Scientist: We start from a 121-residue nanobody against an ArsR family transcriptional regulator from Verrucomicrobiota.

The target sequence is: MDLIQIYQCLCDRTRLRIVNLLTHGPLCVCHFQQILDIPQAKVSQHLAYLRKHEMVETTRKGTWIIYSLPERPTRELEANLKCLQDCTASDKMFHEDLTRLSRIQKCSDWKEYCGPKSCC

The starting binder is: QVQLVESGGGVVQPGRSLRLSCAASGFTVSYATMGWYRQAPGKQRELVASIKNLAGPINYADSVKGRFTISRDNSKNTMYLQMNSLKPEDTAVYYCAKKRPDDLDDRYDYWGQGTQVTVSS

Here is the predicted structure of the unmutated complex.
Amino acid sequence: MDLIQIYQCLCDRTRLRIVNLLTHGPLCVCHFQQILDIPQAKVSQHLAYLRKHEMVETTRKGTWIIYSLPERPTRELEANLKCLQDCTASDKMFHEDLTRLSRIQKCSDWKEYCGPKSCC
Amino acid sequence: QVQLVESGGGVVQPGRSLRLSCAASGFTVSYATMGWYRQAPGKQRELVASIKNLAGPINYADSVKGRFTISRDNSKNTMYLQMNSLKPEDTAVYYCAKKRPDDLDDRYDYWGQGTQVTVSS
């Protein structure tokens, strides 16, 4: 993927939040829905866009689709992911997203069920 | 395609240090969940330390906390285990391991061949 495609993918607030969350590990659609507080249909549209442009990869696990960042990013993608990491470290919106992610991950079965958890 | 090659094992006296290396190919080490496991003779393989992708947490077994440090270097595509204050109980074959990129479970699918660490007086 070239630099223009990277910026097209990242030039959207929701997609930036999705990519930032994925720097912390793979997630499924329901995790994004819970953290971002956005309807599943909208989350799925953004994920499809990112997948189409190869910014994310997918694997089926039973009935679930798991999204992750590429394990062999291009030099351009790697540089932009590092930039995102550095620039979001002090940003309140991204910090709140990571706080919500942390709450979900404290649930003992967060990896087994794709849906809202009461302990989160 | 994915390959993991451990090095840095050896025979050392108690209280000394060793640094293990895991040279990786087929992926970039910071973009994968990786870990160190060990297996002593007659015992089950156990997790020593793990490090998740890019920004994820580092975890250690209770028996090595404060003594062992996991790290990685993208420029050399290598994961490390710094082992300080070694004890005879640390004697084992040490394995480098990697999860699949999409895997939410605790299963490691890729393994190196191992490097022997022997701590004896």

How does it sit on the target?

Colleague: It has no reliably predicted placement, so we can't yet assign it any contacts. All structures and outcomes here are computed rather than measured. Residues are numbered sequentially along each chain, without an antibody numbering scheme, and each variant is compared with the baseline, the best design so far.

Scientist: If we make Y31D, L54I and L104V in the binder, do we lose affinity?

Colleague: Yes, predicted affinity falls. CDR1 trades an aromatic ring for an acid, while leucines in CDR2 and CDR3 become beta-branched residues. Neither design has a dependable pose, so contacts can't explain the loss. The start remains the baseline.

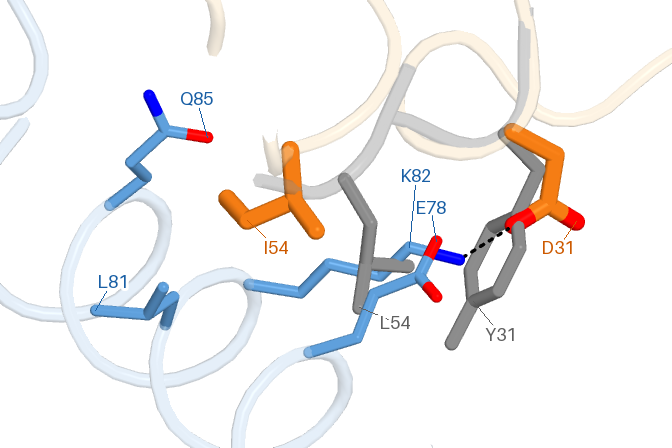
Y31D and L54I near target E78, L81, K82 and Q85, with the old binder laid onto the new pose, old side chains gray, new ones orange and target residues blue. In every panel, a dashed line is a polar contact in that particular model; the description keeps to bonds found in a majority of the models.

Scientist: Does D102Y impair binding to the target?

Colleague: Yes, binding is predicted to suffer. Replacing this CDR3 acid with a large aromatic leaves the placement uncertain, and the swap is dropped.

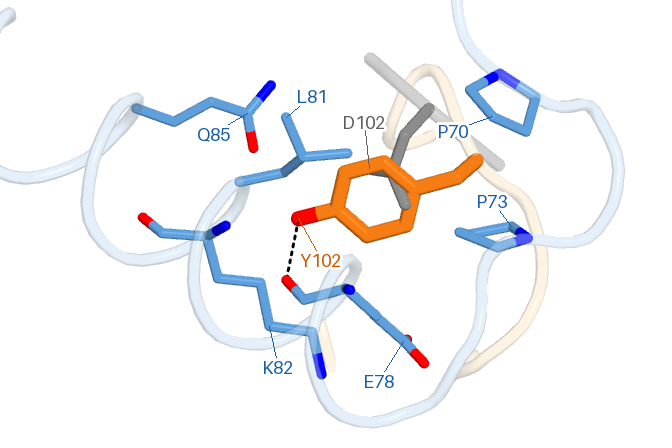
D102Y with target P70, P73, E78, L81, K82 and Q85, the old binder laid onto the new pose.

Scientist: Does P101Y, next door, leave affinity intact?

Colleague: No, computed affinity drops, so proline stays. Tyrosine frees the CDR3 backbone and adds bulk, but there is still no trustworthy interface to interpret.

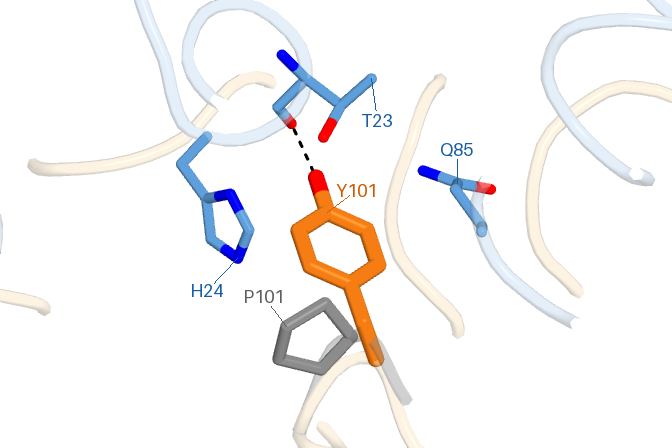
P101Y with target T23, H24 and Q85, the old binder laid onto the new pose.

Scientist: Could G56N boost binding?

Colleague: No, it is predicted to reduce binding. Glycine allows turns that most residues find difficult, which may matter in CDR2, though without a settled pose that is a guess. We keep the start.

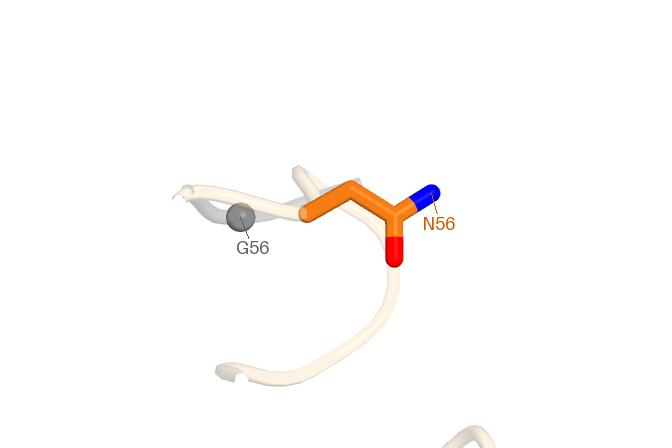
G56N, with the old binder laid onto the new pose and no target residue close enough to draw.

Scientist: How does the Y31F variant stack up against the baseline?

Colleague: Ahead of it in predicted binding, and it becomes the new baseline. Removing just the tyrosine hydroxyl gives the binder a defined pose, with F31 in CDR1 resting against target E71, P73, E78 and L81. Proline, leucine and the carbon stems of the glutamates offer a nonpolar surface, which plausibly suits a plain phenyl ring.

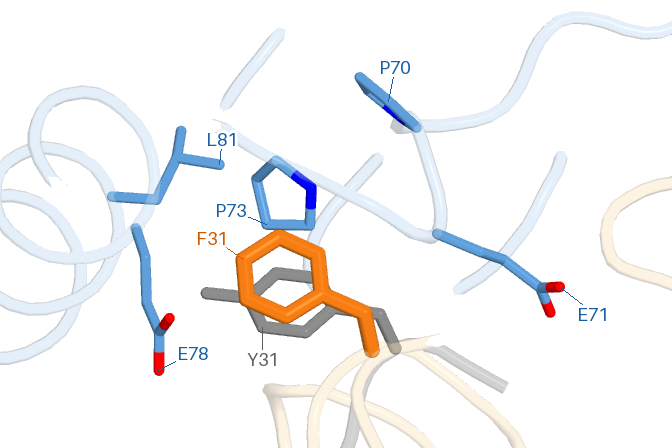
Y31F with target P70, E71, P73, E78 and L81.

Scientist: If we now make L54S, do we lose affinity?

Colleague: Yes, predicted affinity falls sharply. In the baseline, L54 in CDR2 lies against target T23 and L81, and its backbone hydrogen-bonds to target Q85. With serine the pose becomes uncertain. Serine has the same backbone groups, so the missing hydrophobic side chain is the likelier cause. Leucine stays.

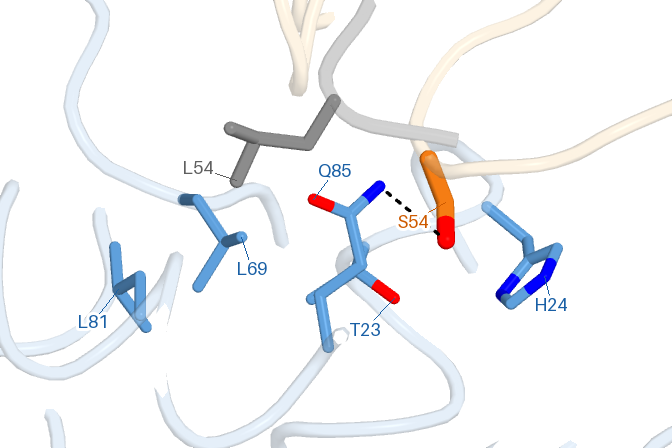
L54S with target T23, H24, L69, L81 and Q85.

Scientist: Does combining F31L, A32N and L104M impair binding?

Colleague: Yes, modelled binding is badly impaired, and the placement is no longer reliable. CDR1 loses the F31 ring and gains a polar side chain at A32, which only grazes target E71. In CDR3, the baseline's L104 nestles among target P26, W64, I66, W110 and K111, with a backbone hydrogen bond to that lysine. Flexible methionine may fit there less well, but we can't separate the swaps, and none is kept.

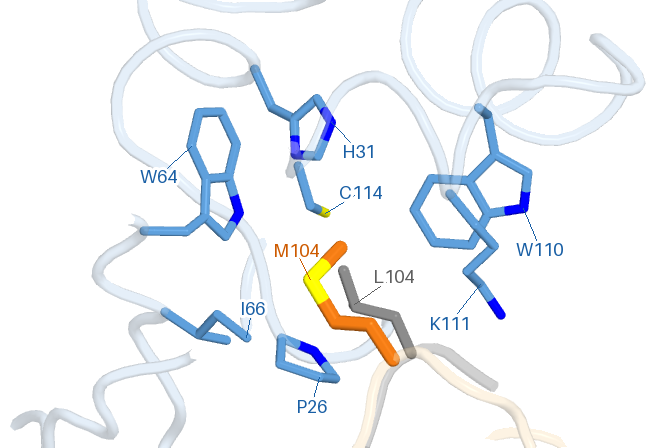
L104M with target P26, H31, W64, I66, W110 and K111.

Scientist: Does D102Y leave affinity intact now that the binder has F31?

Colleague: No, predicted affinity drops again. The binder's D102 sits against target strand residues T59 and I66, whereas tyrosine keeps only T59. The larger ring seems to fit this surface less well, so aspartate stays.

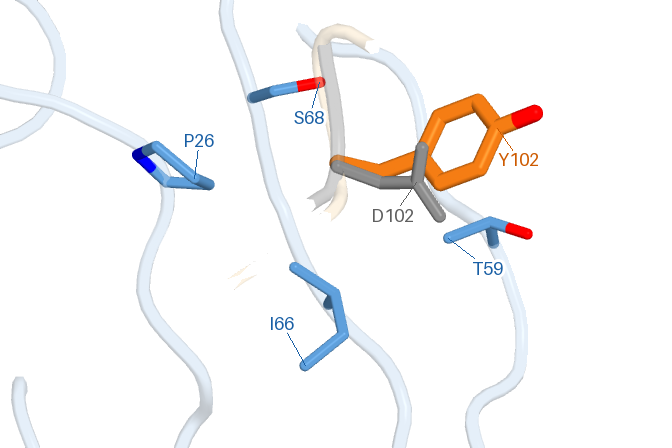
D102Y with target P26, T59, I66 and S68.

Scientist: Could L104Y boost binding?

Colleague: No, it is expected to weaken binding, and we keep leucine. Target W64 and W110 might look like good partners for another aromatic, but the variant has no dependable pose. I'd infer that this largely nonpolar patch accommodates compact leucine better than a longer, rigid, polar-tipped side chain.

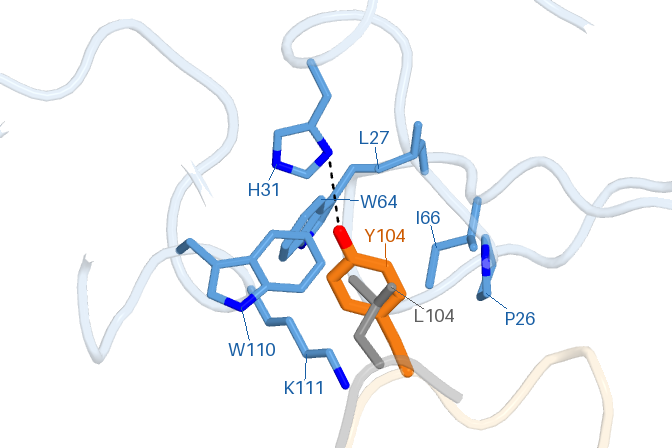
L104Y with target P26, W64, I66, W110 and K111.

Scientist: How does K99H compare with the baseline?

Colleague: Far behind it in computed binding, so it is dropped. K99 in CDR3 only brushes target E71, yet histidine leaves the placement uncertain. That faint contact doesn't explain so large a loss. Lysine might support the loop's shape or supply useful positive charge that histidine mostly lacks.

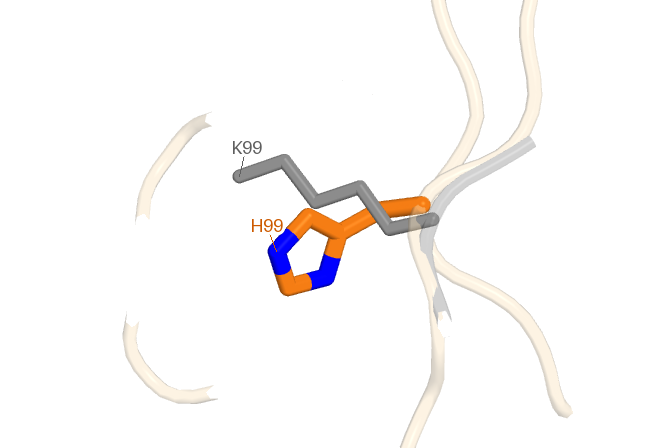
K99H, with no target residue close enough to draw.

Scientist: If we make F31V, D102Y and L104Y together, do we lose affinity?

Colleague: Yes, predicted affinity falls steeply, and no clear pose remains. Valine probably can't span target P73 and L81 as the binder's F31 does. The tyrosines, replacing residues that face target T59 and the tryptophan patch, are each unfavorable alone, so valine's share is unknown. The baseline stands.

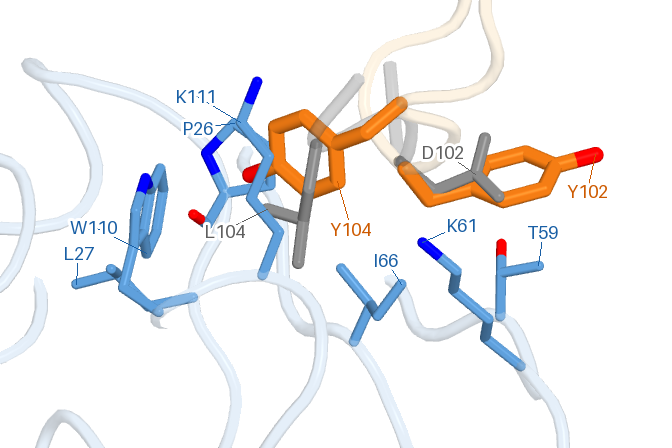
L104Y and D102Y with target P26, T59, I66, W110 and K111, the variant laid onto the earlier design's pose.

Scientist: Does N53D impair binding?

Colleague: Yes, severely in the prediction, so it isn't kept. N53 in CDR2 skims target L22, T23, H24 and G25, where a helix ends, and with aspartate the pose is unresolved. The swap changes charge while nearly preserving shape. An acid may be unwelcome beside the backbone carbonyls at that end of a helix.

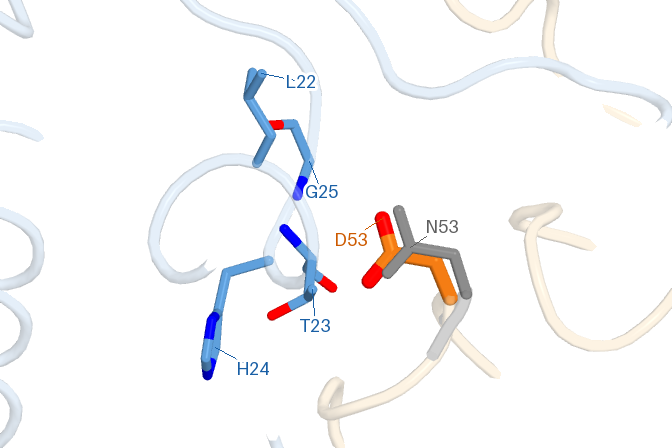
N53D with target L22, T23, H24 and G25.

Scientist: Do F27Y, F31I and L54Y together leave affinity intact?

Colleague: No, modelled affinity drops a long way, and the binder can't be placed reliably. In the baseline, F27 in CDR1 leans on target E71, while binder F31 and L54 both meet target L81. Removing a ring at 31 and adding one at 54 may spoil that shared packing, though no swap is isolated. We keep none of them.

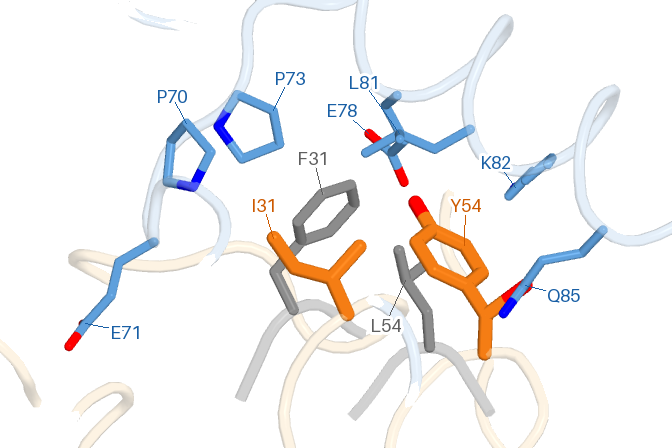
L54Y and F31I with target E71, P73, E78, L81, K82 and Q85.

Scientist: Could D103S boost binding?

Colleague: Yes, it is predicted to, and it joins the baseline. Aspartate and serine alike make only glancing contact with target P26 from this CDR3 position. The variant even loses the backbone hydrogen bond from binder L104 to target K111 and the salt bridge from binder D105 to target K61, so contacts don't explain the gain. Removing a charge from an aspartate-rich loop might ease repulsion within it.

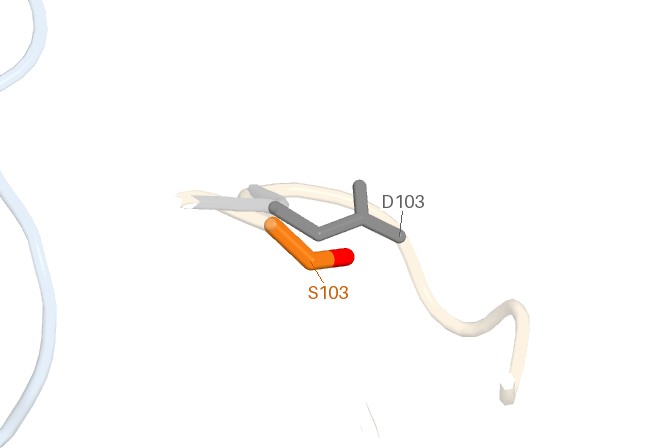
D103S, with no target residue close enough to draw.

Scientist: How does going back with F31Y stack up against this baseline?

Colleague: Far behind it in predicted binding, so phenylalanine stays. Both rings touch target E71, P73, E78 and L81, so the partners alone don't explain it. The hydroxyl may give up water without finding a good hydrogen bond in return, which would also fit the earlier gain from removing it.

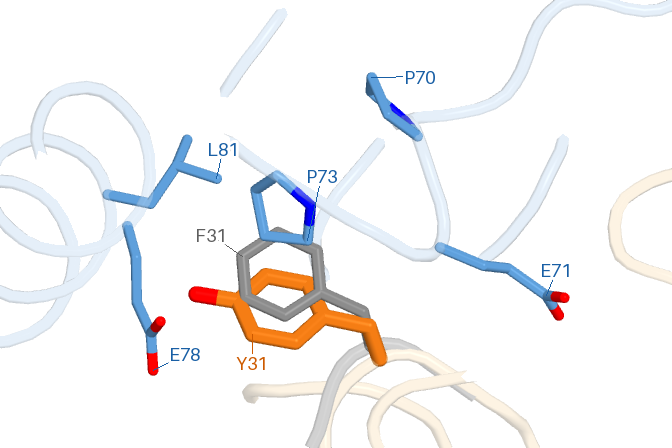
F31Y with target P70, E71, P73, E78 and L81.

Scientist: If we make N53G, P57I and P101S, do we lose affinity?

Colleague: No, we gain predicted affinity, and all three swaps carry forward. In CDR2, G53 keeps just a light touch on target T23, and I57 lies against target H24, where proline has no steady contact. A backbone-to-backbone hydrogen bond also appears between binder L54 and target T23, perhaps because the loop can settle differently. In CDR3, S101 keeps proline's packing against target E71 and adds a hydrogen bond to it, while binder F27 and F31 lose their packing against that glutamate. The credit belongs to the combination.

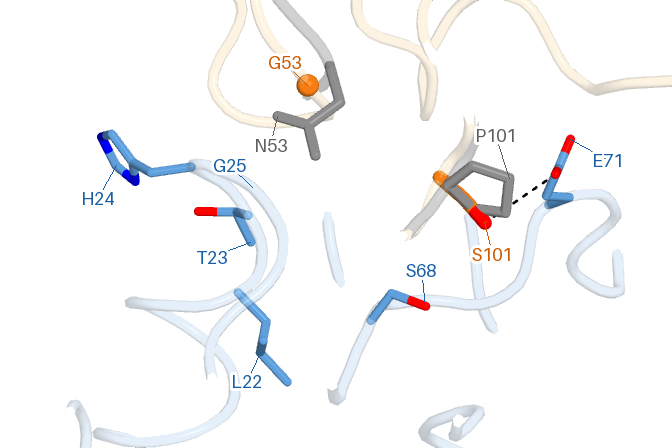
P101S and N53G with target L22, T23, H24, G25, S68 and E71.

Scientist: Does Y108F impair binding?

Colleague: No, computed binding stays about the same. Neither ring at this CDR3 position touches the target consistently, which probably explains why this hydroxyl matters so little. The baseline keeps tyrosine.

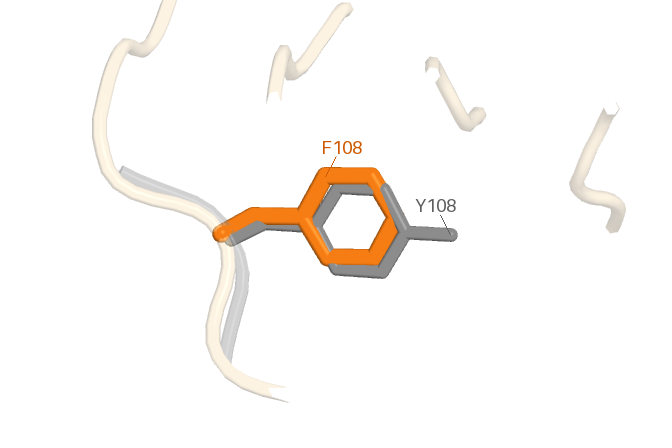
Y108F, with no target residue close enough to draw.

Scientist: Does G56R leave affinity intact?

Colleague: No, predicted affinity drops heavily, and glycine stays. G56 in CDR2 just brushes target Q85, while arginine forms a salt bridge with target D86. But binder L54 loses its backbone hydrogen bond with target T23, and binder A55 loses its packing against that threonine and its backbone hydrogen bond to target Q85. Since asparagine also fares worse here, the loop may need glycine to hold its shape.

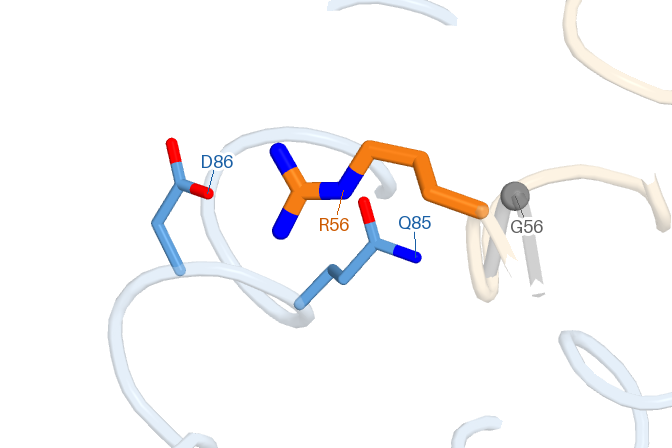
G56R with target Q85 and D86.

Scientist: Which design is best overall?

Colleague: The one carrying Y31F, N53G, P57I, P101S and D103S. Its predicted binding is far better than the start's, and its interface is modelled with confidence.

Its sequence is: QVQLVESGGGVVQPGRSLRLSCAASGFTVSFATMGWYRQAPGKQRELVASIKGLAGIINYADSVKGRFTISRDNSKNTMYLQMNSLKPEDTAVYYCAKKRSDSLDDRYDYWGQGTQVTVSS

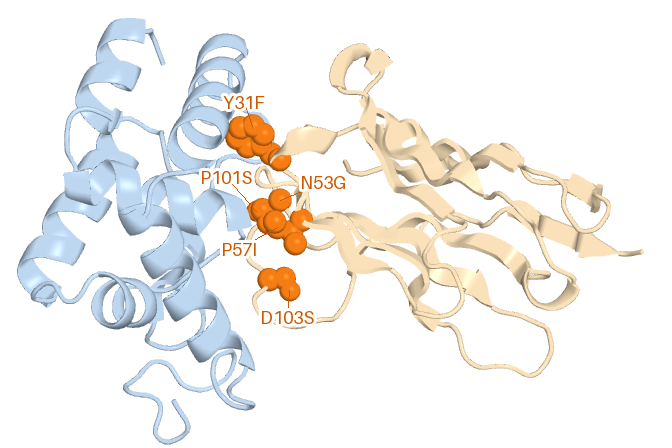
The whole final complex, with the target pale blue, the binder pale orange and side chains that differ from the start as orange spheres.

Scientist: So what does this target want from a binder?

Colleague: The predictions favor a well-fitted hydrophobic side chain from each CDR. Phenylalanine at 31 covers target L69, P73, E78 and L81. Leucine at 54 meets target T23, L69, L81 and K82. Leucine at 104 sits among target P26, W64, I66, W110 and K111.

They also favor a CDR2 whose backbone, at L54 and A55, hydrogen-bonds to target T23 and Q85. That arrangement comes with glycines at 53 and 56, while binder I57 and K52 engage target H24. Polar contacts complete the modelled interface. Target E71 takes a salt bridge from binder K98 and hydrogen bonds from binder S101 and the T28 backbone. Binder S30 and framework N74 hydrogen-bond to target E78, binder D102 does so to target T59, and binder D106 pairs with target K111. Most of these are never swapped alone, so their individual worth is uncertain. Lysine at 99 and serine at 103 are favored despite little direct contact.

In the binder, the predictions argue against a hydroxyl on the ring at 31, a small polar residue at 54, an acid at 53 and tyrosine at 102 or 104. They also disfavor a larger residue at 56, even one that gains a salt bridge.